Q: A leucine juts from a helix of the target, an acyl carrier protein from Actinomadura. How does the binder meet it?

The target sequence is: MQEHTRQRPTSEALRAMVAEIMEIDVGEVTPEASFPTDLGMDSLQKTAVVVAMEQRFGVTLAPEQAAEARSVDDLLRLVGGEV

The starting binder, a 94-residue minibinder, is: MIEALIEILQILEALAKTKDANADILELLKEDIERMVEEERQNPHLTPRERRRRRRAIRDIMRIVPYLMRRTSDPEAREMFQRIKELAAEILRQ

Predicted complex (target, then binder):
Amino acid sequence: MQEHTRQRPTSEALRAMVAEIMEIDVGEVTPEASFPTDLGMDSLQKTAVVVAMEQRFGVTLAPEQAAEARSVDDLLRLVGGEV
Amino acid sequence: MIEALIEILQILEALAKTKDANADILELLKEDIERMVEEERQNPHLTPRERRRRRRAIRDIMRIVPYLMRRTSDPEAREMFQRIKELAAEILRQ
Repeated sequence: MQEHTRQRPTSEALRAMVAEIMEIDVGEVTPEASFPTDLGMDSLQKTAVVVAMEQRFGVTLAPEQAAEARSVDDLLRLVGGEV
Repeated sequence: MIEALIEILQILEALAKTKDANADILELLKEDIERMVEEERQNPHLTPRERRRRRRAIRDIMRIVPYLMRRTSDPEAREMFQRIKELAAEILRQ
């Protein structure tokens, strides 16, 4: 019954994670919202997001990928783009 | 508060010298703590908004430190991370 892994995050899971770390309503974290400009995410908060990606979903972002991840849509693309 | 921040900074500088696999994250933490120390030296009277922002940053540090502890094999480094957690908790109690 609970045999399937939950390693692949959904947009909803990523939005909830970002909202939790930023301490804002999930409604503010649209998939397209820019982390630095729309949400005001600083480098420390972004690091917390990168750490949570690895801790919660087993996804390791290289420094270049972390720098390119500026929205939930970006995180989804990075996760789904791995072959 | 500034005394605890300075001690956290000193610990982070020492950890950076150990060539831990966490070097990129440690550098970011160090830069943020340095900014907090400089801000307090220039203006020691934080507004409620500034205090809330700093407290949120400290909570983020507390989210990150356990991850760093799991990725380090050096028991001395793990004790240093534990000290950072204690200092951060002290700041949040104030």

A: That is the target's Leu44, and the binder's second and third helices gather around it. The third also reaches the target's Glu23 and Glu54. Every structure here, and every verdict on binding, comes from computation, not measurement.

Q: Is asparagine in place of the binder's Asp60 an upgrade?

A: Yes, a large predicted upgrade, and it becomes the parent sequence for the next step. Both third-helix side chains rest on the target's Leu44 and Ala48. The likely benefit is keeping the shape while removing a charge from a nonpolar surface.

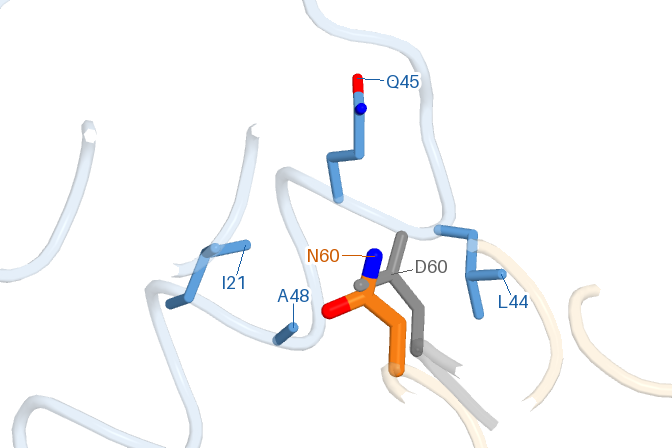
Asparagine in place of Asp60 (old side chain gray, new orange), with the target's Ile21, Leu44, Gln45 and Ala48 in blue. In every panel, a dashed line is a polar contact in that particular model; the text goes by what most predictions agree on, which may be fewer bonds.

Q: Does leucine in place of Asp32, with arginine in place of Asn60, reduce the hold?

A: Yes, the predicted hold drops sharply. Both original residues touch the target's Leu44, and the variant has no reliable bound arrangement. Larger side chains may crowd that leucine, but either mutation could be responsible.

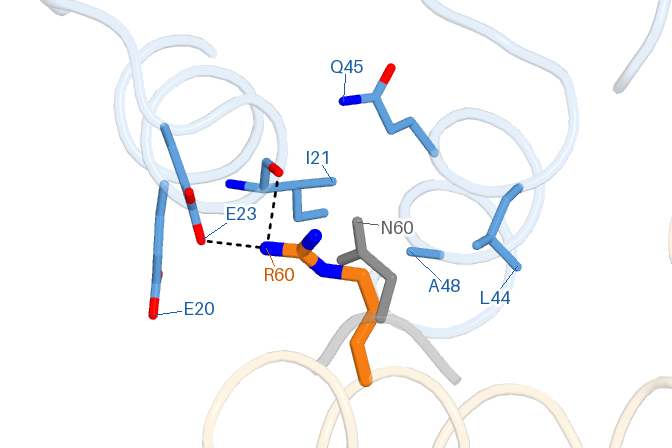
Arginine in place of Asn60, near the target's Ile21, Glu23, Leu44 and Ala48.

Q: Do tyrosine in place of Leu29 and glutamine in place of Arg56 sacrifice binding strength?

A: Yes, much predicted strength is sacrificed, and the binder's placement becomes uncertain. In the parent sequence, Leu29 grazes the target's Leu44 and Arg56 lies against its Glu23. Added bulk or a lost positive charge could explain it.

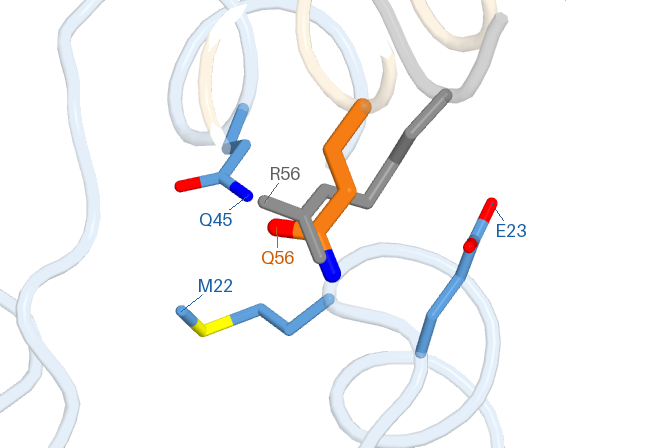
Glutamine in place of Arg56, near the target's Met22, Glu23 and Gln45.

Q: Is valine in place of Ile61, with tryptophan in place of Tyr67, an upgrade?

A: No, a large predicted downgrade. Position 61 loses the target's Leu44, which the binder's Leu29 and Ile64 now touch. Tryptophan keeps tyrosine's contact with the target's Val51 and hydrogen-bonds to Glu54, so the contacts leave the size of the loss unexplained.

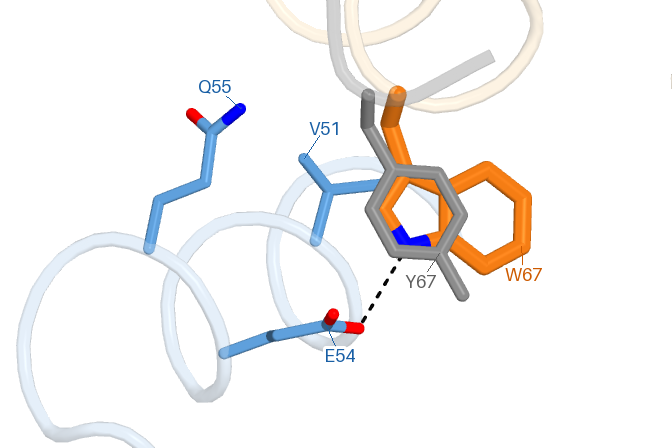
Tryptophan in place of Tyr67, beside the target's Val51, Glu54 and Gln55.

Q: Do glutamine in place of Asn60 and methionine in place of Ile64 loosen the hold?

A: Yes, greatly, in the prediction. Gln60 hydrogen-bonds to the target's Ile21 backbone but leaves Ala48, while Met64 trades the target's Val51 for Leu44. The binder's Tyr67 gains contacts, but its Leu28 and Arg63 lose the target's Ser43 and Ile21. The longer side chains may shift the whole fit.

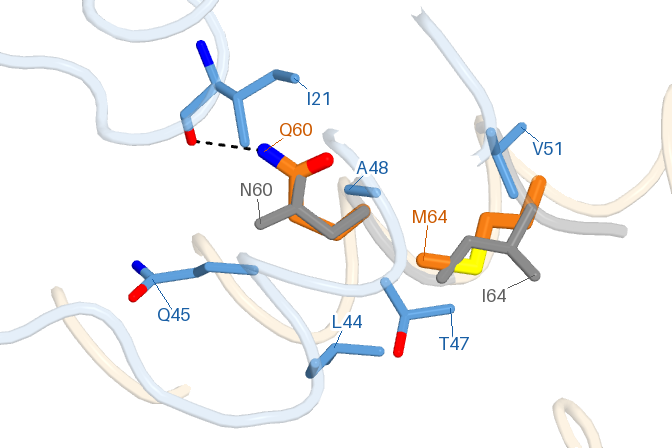
Glutamine in place of Asn60 and methionine in place of Ile64, with the target's Ile21, Leu44, Ala48 and Val51.

Q: Does aspartate in place of Arg59, with glutamine in place of Ile61, cost strength?

A: Yes, predicted strength falls steeply, and no dependable complex emerges. Arg59 forms a salt bridge with the target's Glu23, which aspartate would repel. Glutamine would also put a polar group against the target's Leu44.

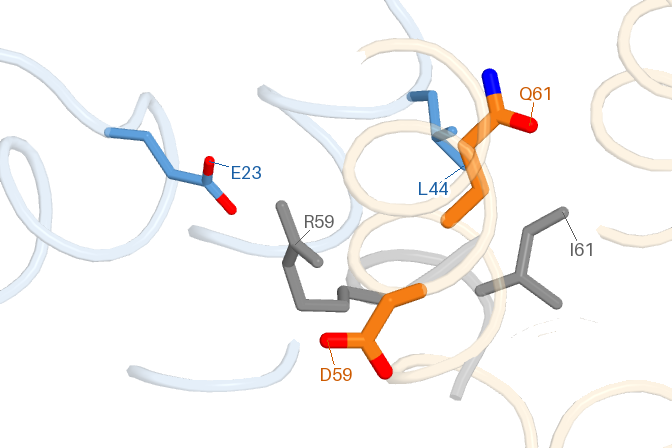
Aspartate in place of Arg59 and glutamine in place of Ile61, overlaid on the parent's pose by the target's Glu23 and Leu44.

Q: Are valine in place of Asn60 and lysine in place of Ile64 an upgrade?

A: No, a severe predicted downgrade, with no trustworthy docking. Ile64 covers the target's Thr47, Ala48 and Val51, probably a poor home for a charge. Valine also removes the amide beside the target's Leu44.

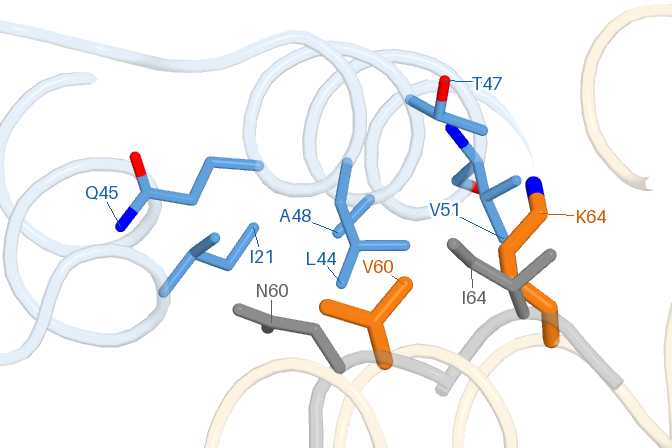
Valine in place of Asn60 and lysine in place of Ile64, overlaid on the parent's pose by the target's Leu44, Thr47, Ala48 and Val51.

Q: Do valine in place of Leu28 and valine in place of Ala57 reduce the hold?

A: No, the predicted hold is about the same, so the parent sequence stays. Val28 keeps the target's Ser43 and adds Leu44, and Val57 presses on Leu44 where alanine only brushes it. Extra contact need not bring a gain.

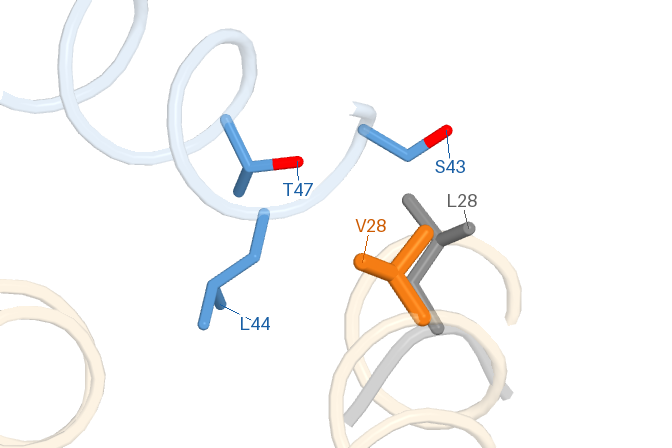
Valine in place of Leu28, by the target's Ser43, Leu44 and Thr47.

Q: Do leucine in place of Ala57 and leucine in place of Arg70 sacrifice strength?

A: Yes, a great deal of predicted strength. Leu57 settles against the target's Leu44, as do the binder's Leu29 and Ile64, but Arg70's salt bridge to the target's Glu54 disappears. That loss or crowding could be the cause.

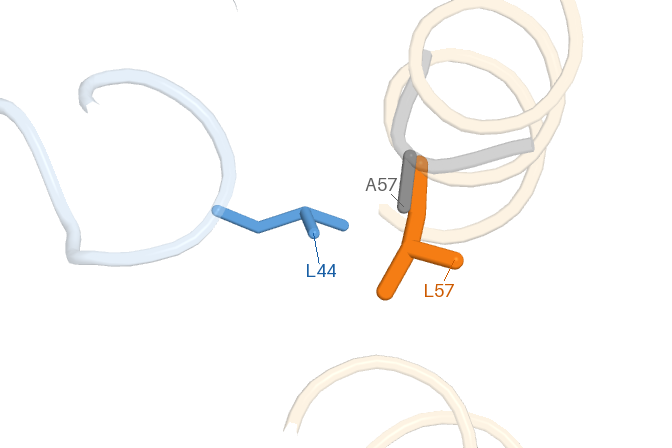
Leucine in place of Ala57, beside the target's Leu44.

Q: Is lysine in place of Arg71, with arginine in place of Ala89, an upgrade?

A: Yes, a predicted upgrade, and both join the parent sequence. Arg71 pairs with the target's Glu54 in the starting design but has no lasting contact in the parent, and lysine restores that salt bridge. Position 89, on the fourth helix, stays off the target. The bridge is the likelier cause, though neither mutation is tried alone.

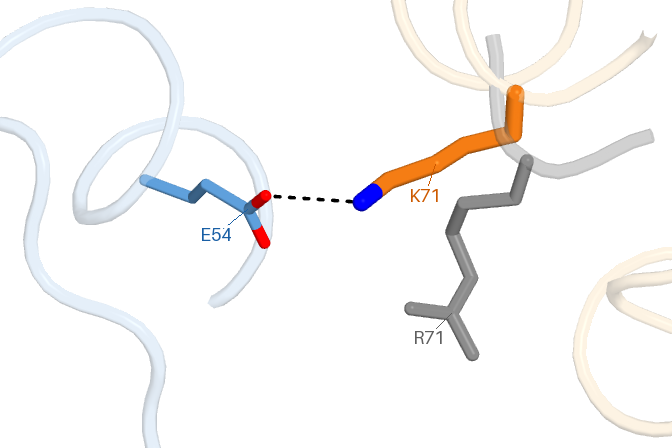
Lysine in place of Arg71, with the target's Glu54.

Q: Does glutamine in place of Glu7 weaken the hold?

A: No, the predicted hold is essentially unaffected, and the mutation is not kept. Neither residue at this first-helix position engages the target.

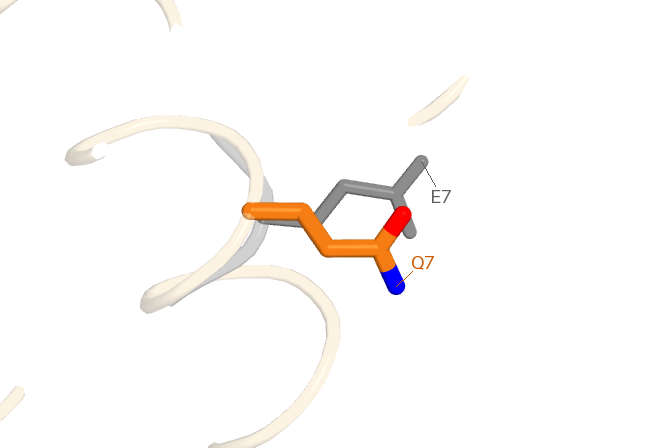
Glutamine in place of Glu7, with no target residue close enough to show.

Q: Does tyrosine in place of Leu28 sacrifice strength?

A: Yes, predicted strength declines. Both residues lie against the target's Ser43, and the binder's Ile64 picks up Leu44. The contacts reveal no clear cause, though the ring may be too bulky here.

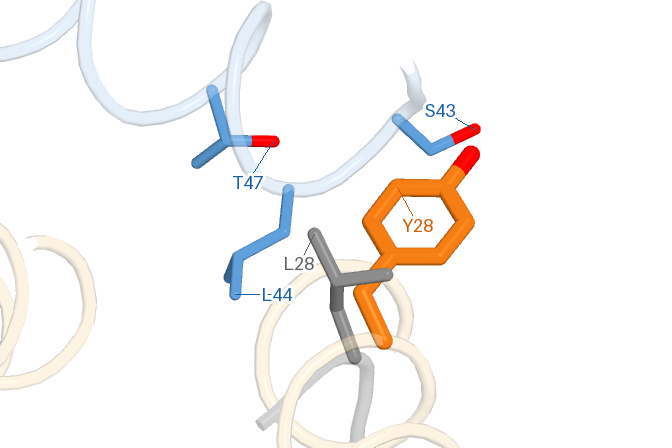
Tyrosine in place of Leu28, by the target's Ser43, Leu44 and Thr47.

Q: Are threonine in place of Leu28 and alanine in place of Asp32 an upgrade?

A: Yes, a predicted upgrade, and both are carried forward. Thr28 touches the target's Ser43 and also Leu44, while Ala32 only skims the leucine that aspartate leans on. Smaller side chains and less charge may let the second helix sit more comfortably, but the credit cannot be divided.

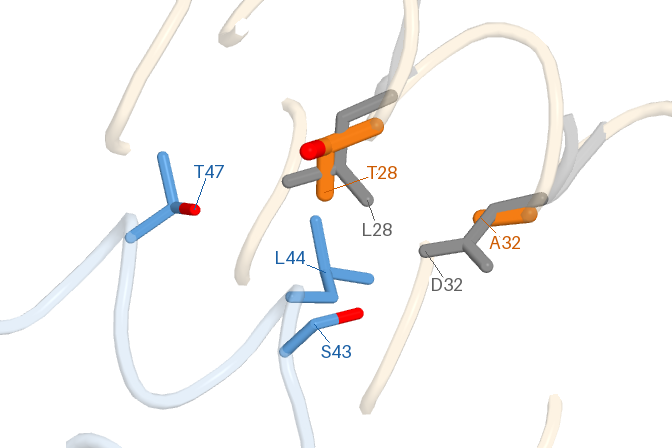
Threonine in place of Leu28 and alanine in place of Asp32, by the target's Ser43, Leu44 and Thr47.

Q: Do glutamate in place of Gln10 and glycine in place of the binder's Pro44 reduce the hold?

A: No, the predicted hold barely moves, and the parent sequence stands. These first-helix and loop positions make no sustained contact before or after.

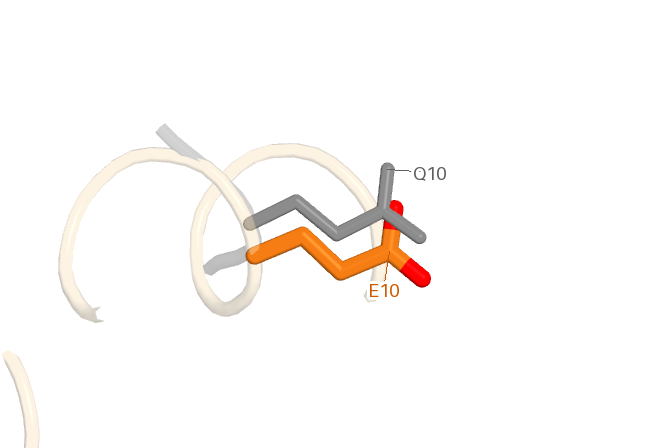
Glutamate in place of Gln10, with no target residue nearby.

Q: Does leucine in place of Ala32, with lysine in place of Arg56, cost strength?

A: Yes, the predicted cost is heavy. Lys56 stays against the target's Glu23 and adds a hydrogen bond to its Met22 backbone. Leu32 presses on the target's Leu44, which the binder's Thr28 loses. Both variants with Leu32 fare badly, suggesting crowding, though each carries another mutation.

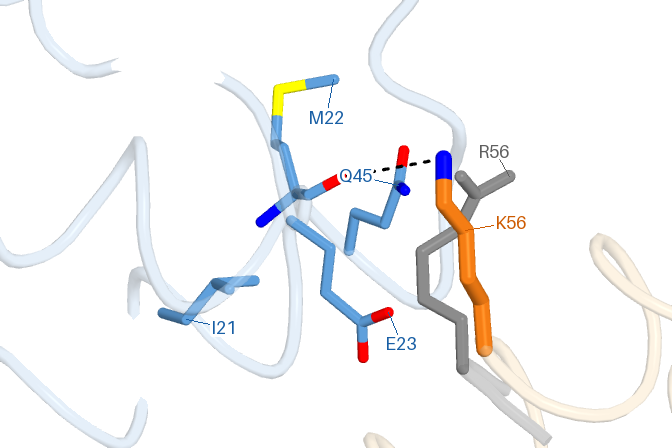
Lysine in place of Arg56, near the target's Ile21, Met22 and Glu23.

Q: Are glutamate in place of Ile6 and proline in place of Ala21 an upgrade?

A: No, a predicted sideways move, and neither is kept. These binder positions, in the first helix and a loop, stay clear of the target.

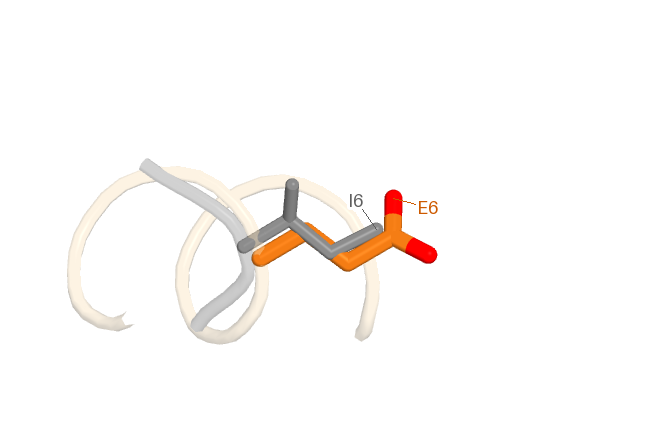
Glutamate in place of Ile6, with no target residue in range.

Q: Do serine in place of Thr18 and valine in place of Ile61 loosen the hold?

A: No, the predicted hold is much the same, and the parent sequence is unchanged. Position 18 is off the interface, and Val61 this time keeps isoleucine's contact with the target's Leu44. That casts suspicion on Trp67 in the earlier pairing, although the parent differs.

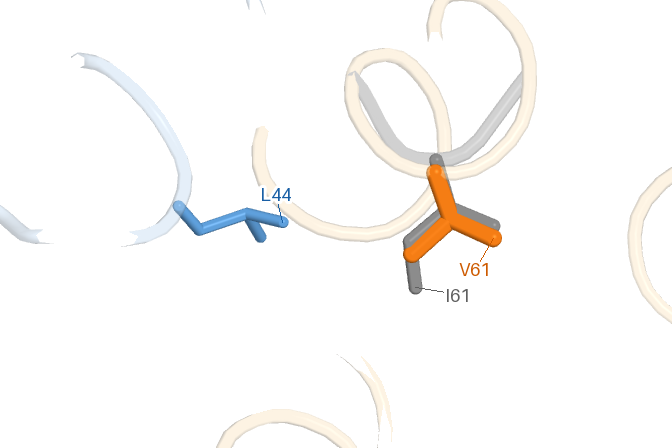
Valine in place of Ile61, beside the target's Leu44.

Q: Do tyrosine in place of Leu29 and leucine in place of Ile64 sacrifice strength?

A: Yes, predicted strength drops far. Tyr29 bears on the target's Leu44, while position 64 keeps Ala48 and Val51 but loses Thr47. The binder's Asn60 loses the target's Ala48 and a hydrogen bond to the Ile21 backbone, and Arg63 leaves Ile21 too. Either mutation might displace the third helix.

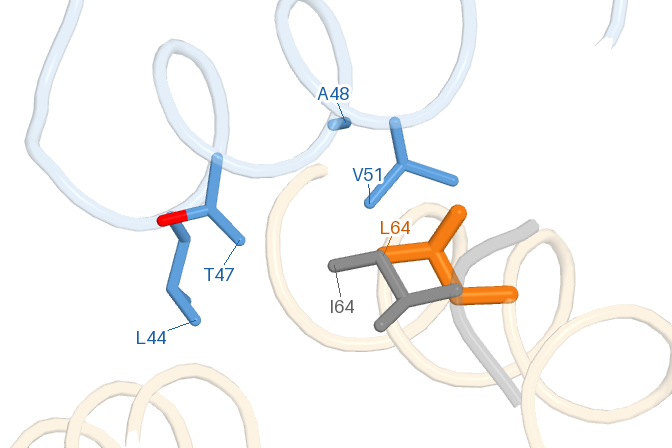
Leucine in place of Ile64, by the target's Leu44, Thr47, Ala48 and Val51.

Q: Which design comes out best?

A: The one with Thr28, Ala32, Asn60, Lys71 and Arg89. It has a confidently modelled interface and is predicted to bind far better than the start.

Its sequence is: MIEALIEILQILEALAKTKDANADILETLKEAIERMVEEERQNPHLTPRERRRRRRAIRNIMRIVPYLMRKTSDPEAREMFQRIKELAREILRQ

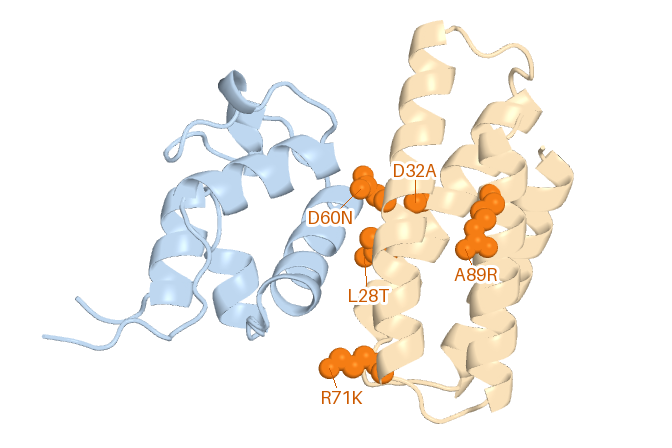
The final complex, with the target pale blue, the binder pale orange and side chains that differ from the start as orange spheres.

Q: What does this target want from a binder?

A: The predictions favor a close, uncrowded fit around the target's Leu44: small residues at binder positions 28 and 32, and isoleucine or valine at 61. The clearest preference is neutral asparagine over aspartate at 60, where it can also hydrogen-bond to the target's Ile21 backbone.

The binder's Ile25 and Ile64 cover the target's Thr47, with Ile64 extending to Ala48 and Val51, and Tyr67 meets the target's Val51, Glu54 and Gln55. Positive charges flank this patch, with the binder's Arg56 and Arg59 at the target's Glu23 and Lys71 at its Glu54.

The predictions disfavor tyrosine at binder position 28. On the weaker evidence of paired mutations, they also disfavor added bulk at 29, 32 or 60, replacing Ile64 or Tyr67, and removing positive charges beside the target's glutamates.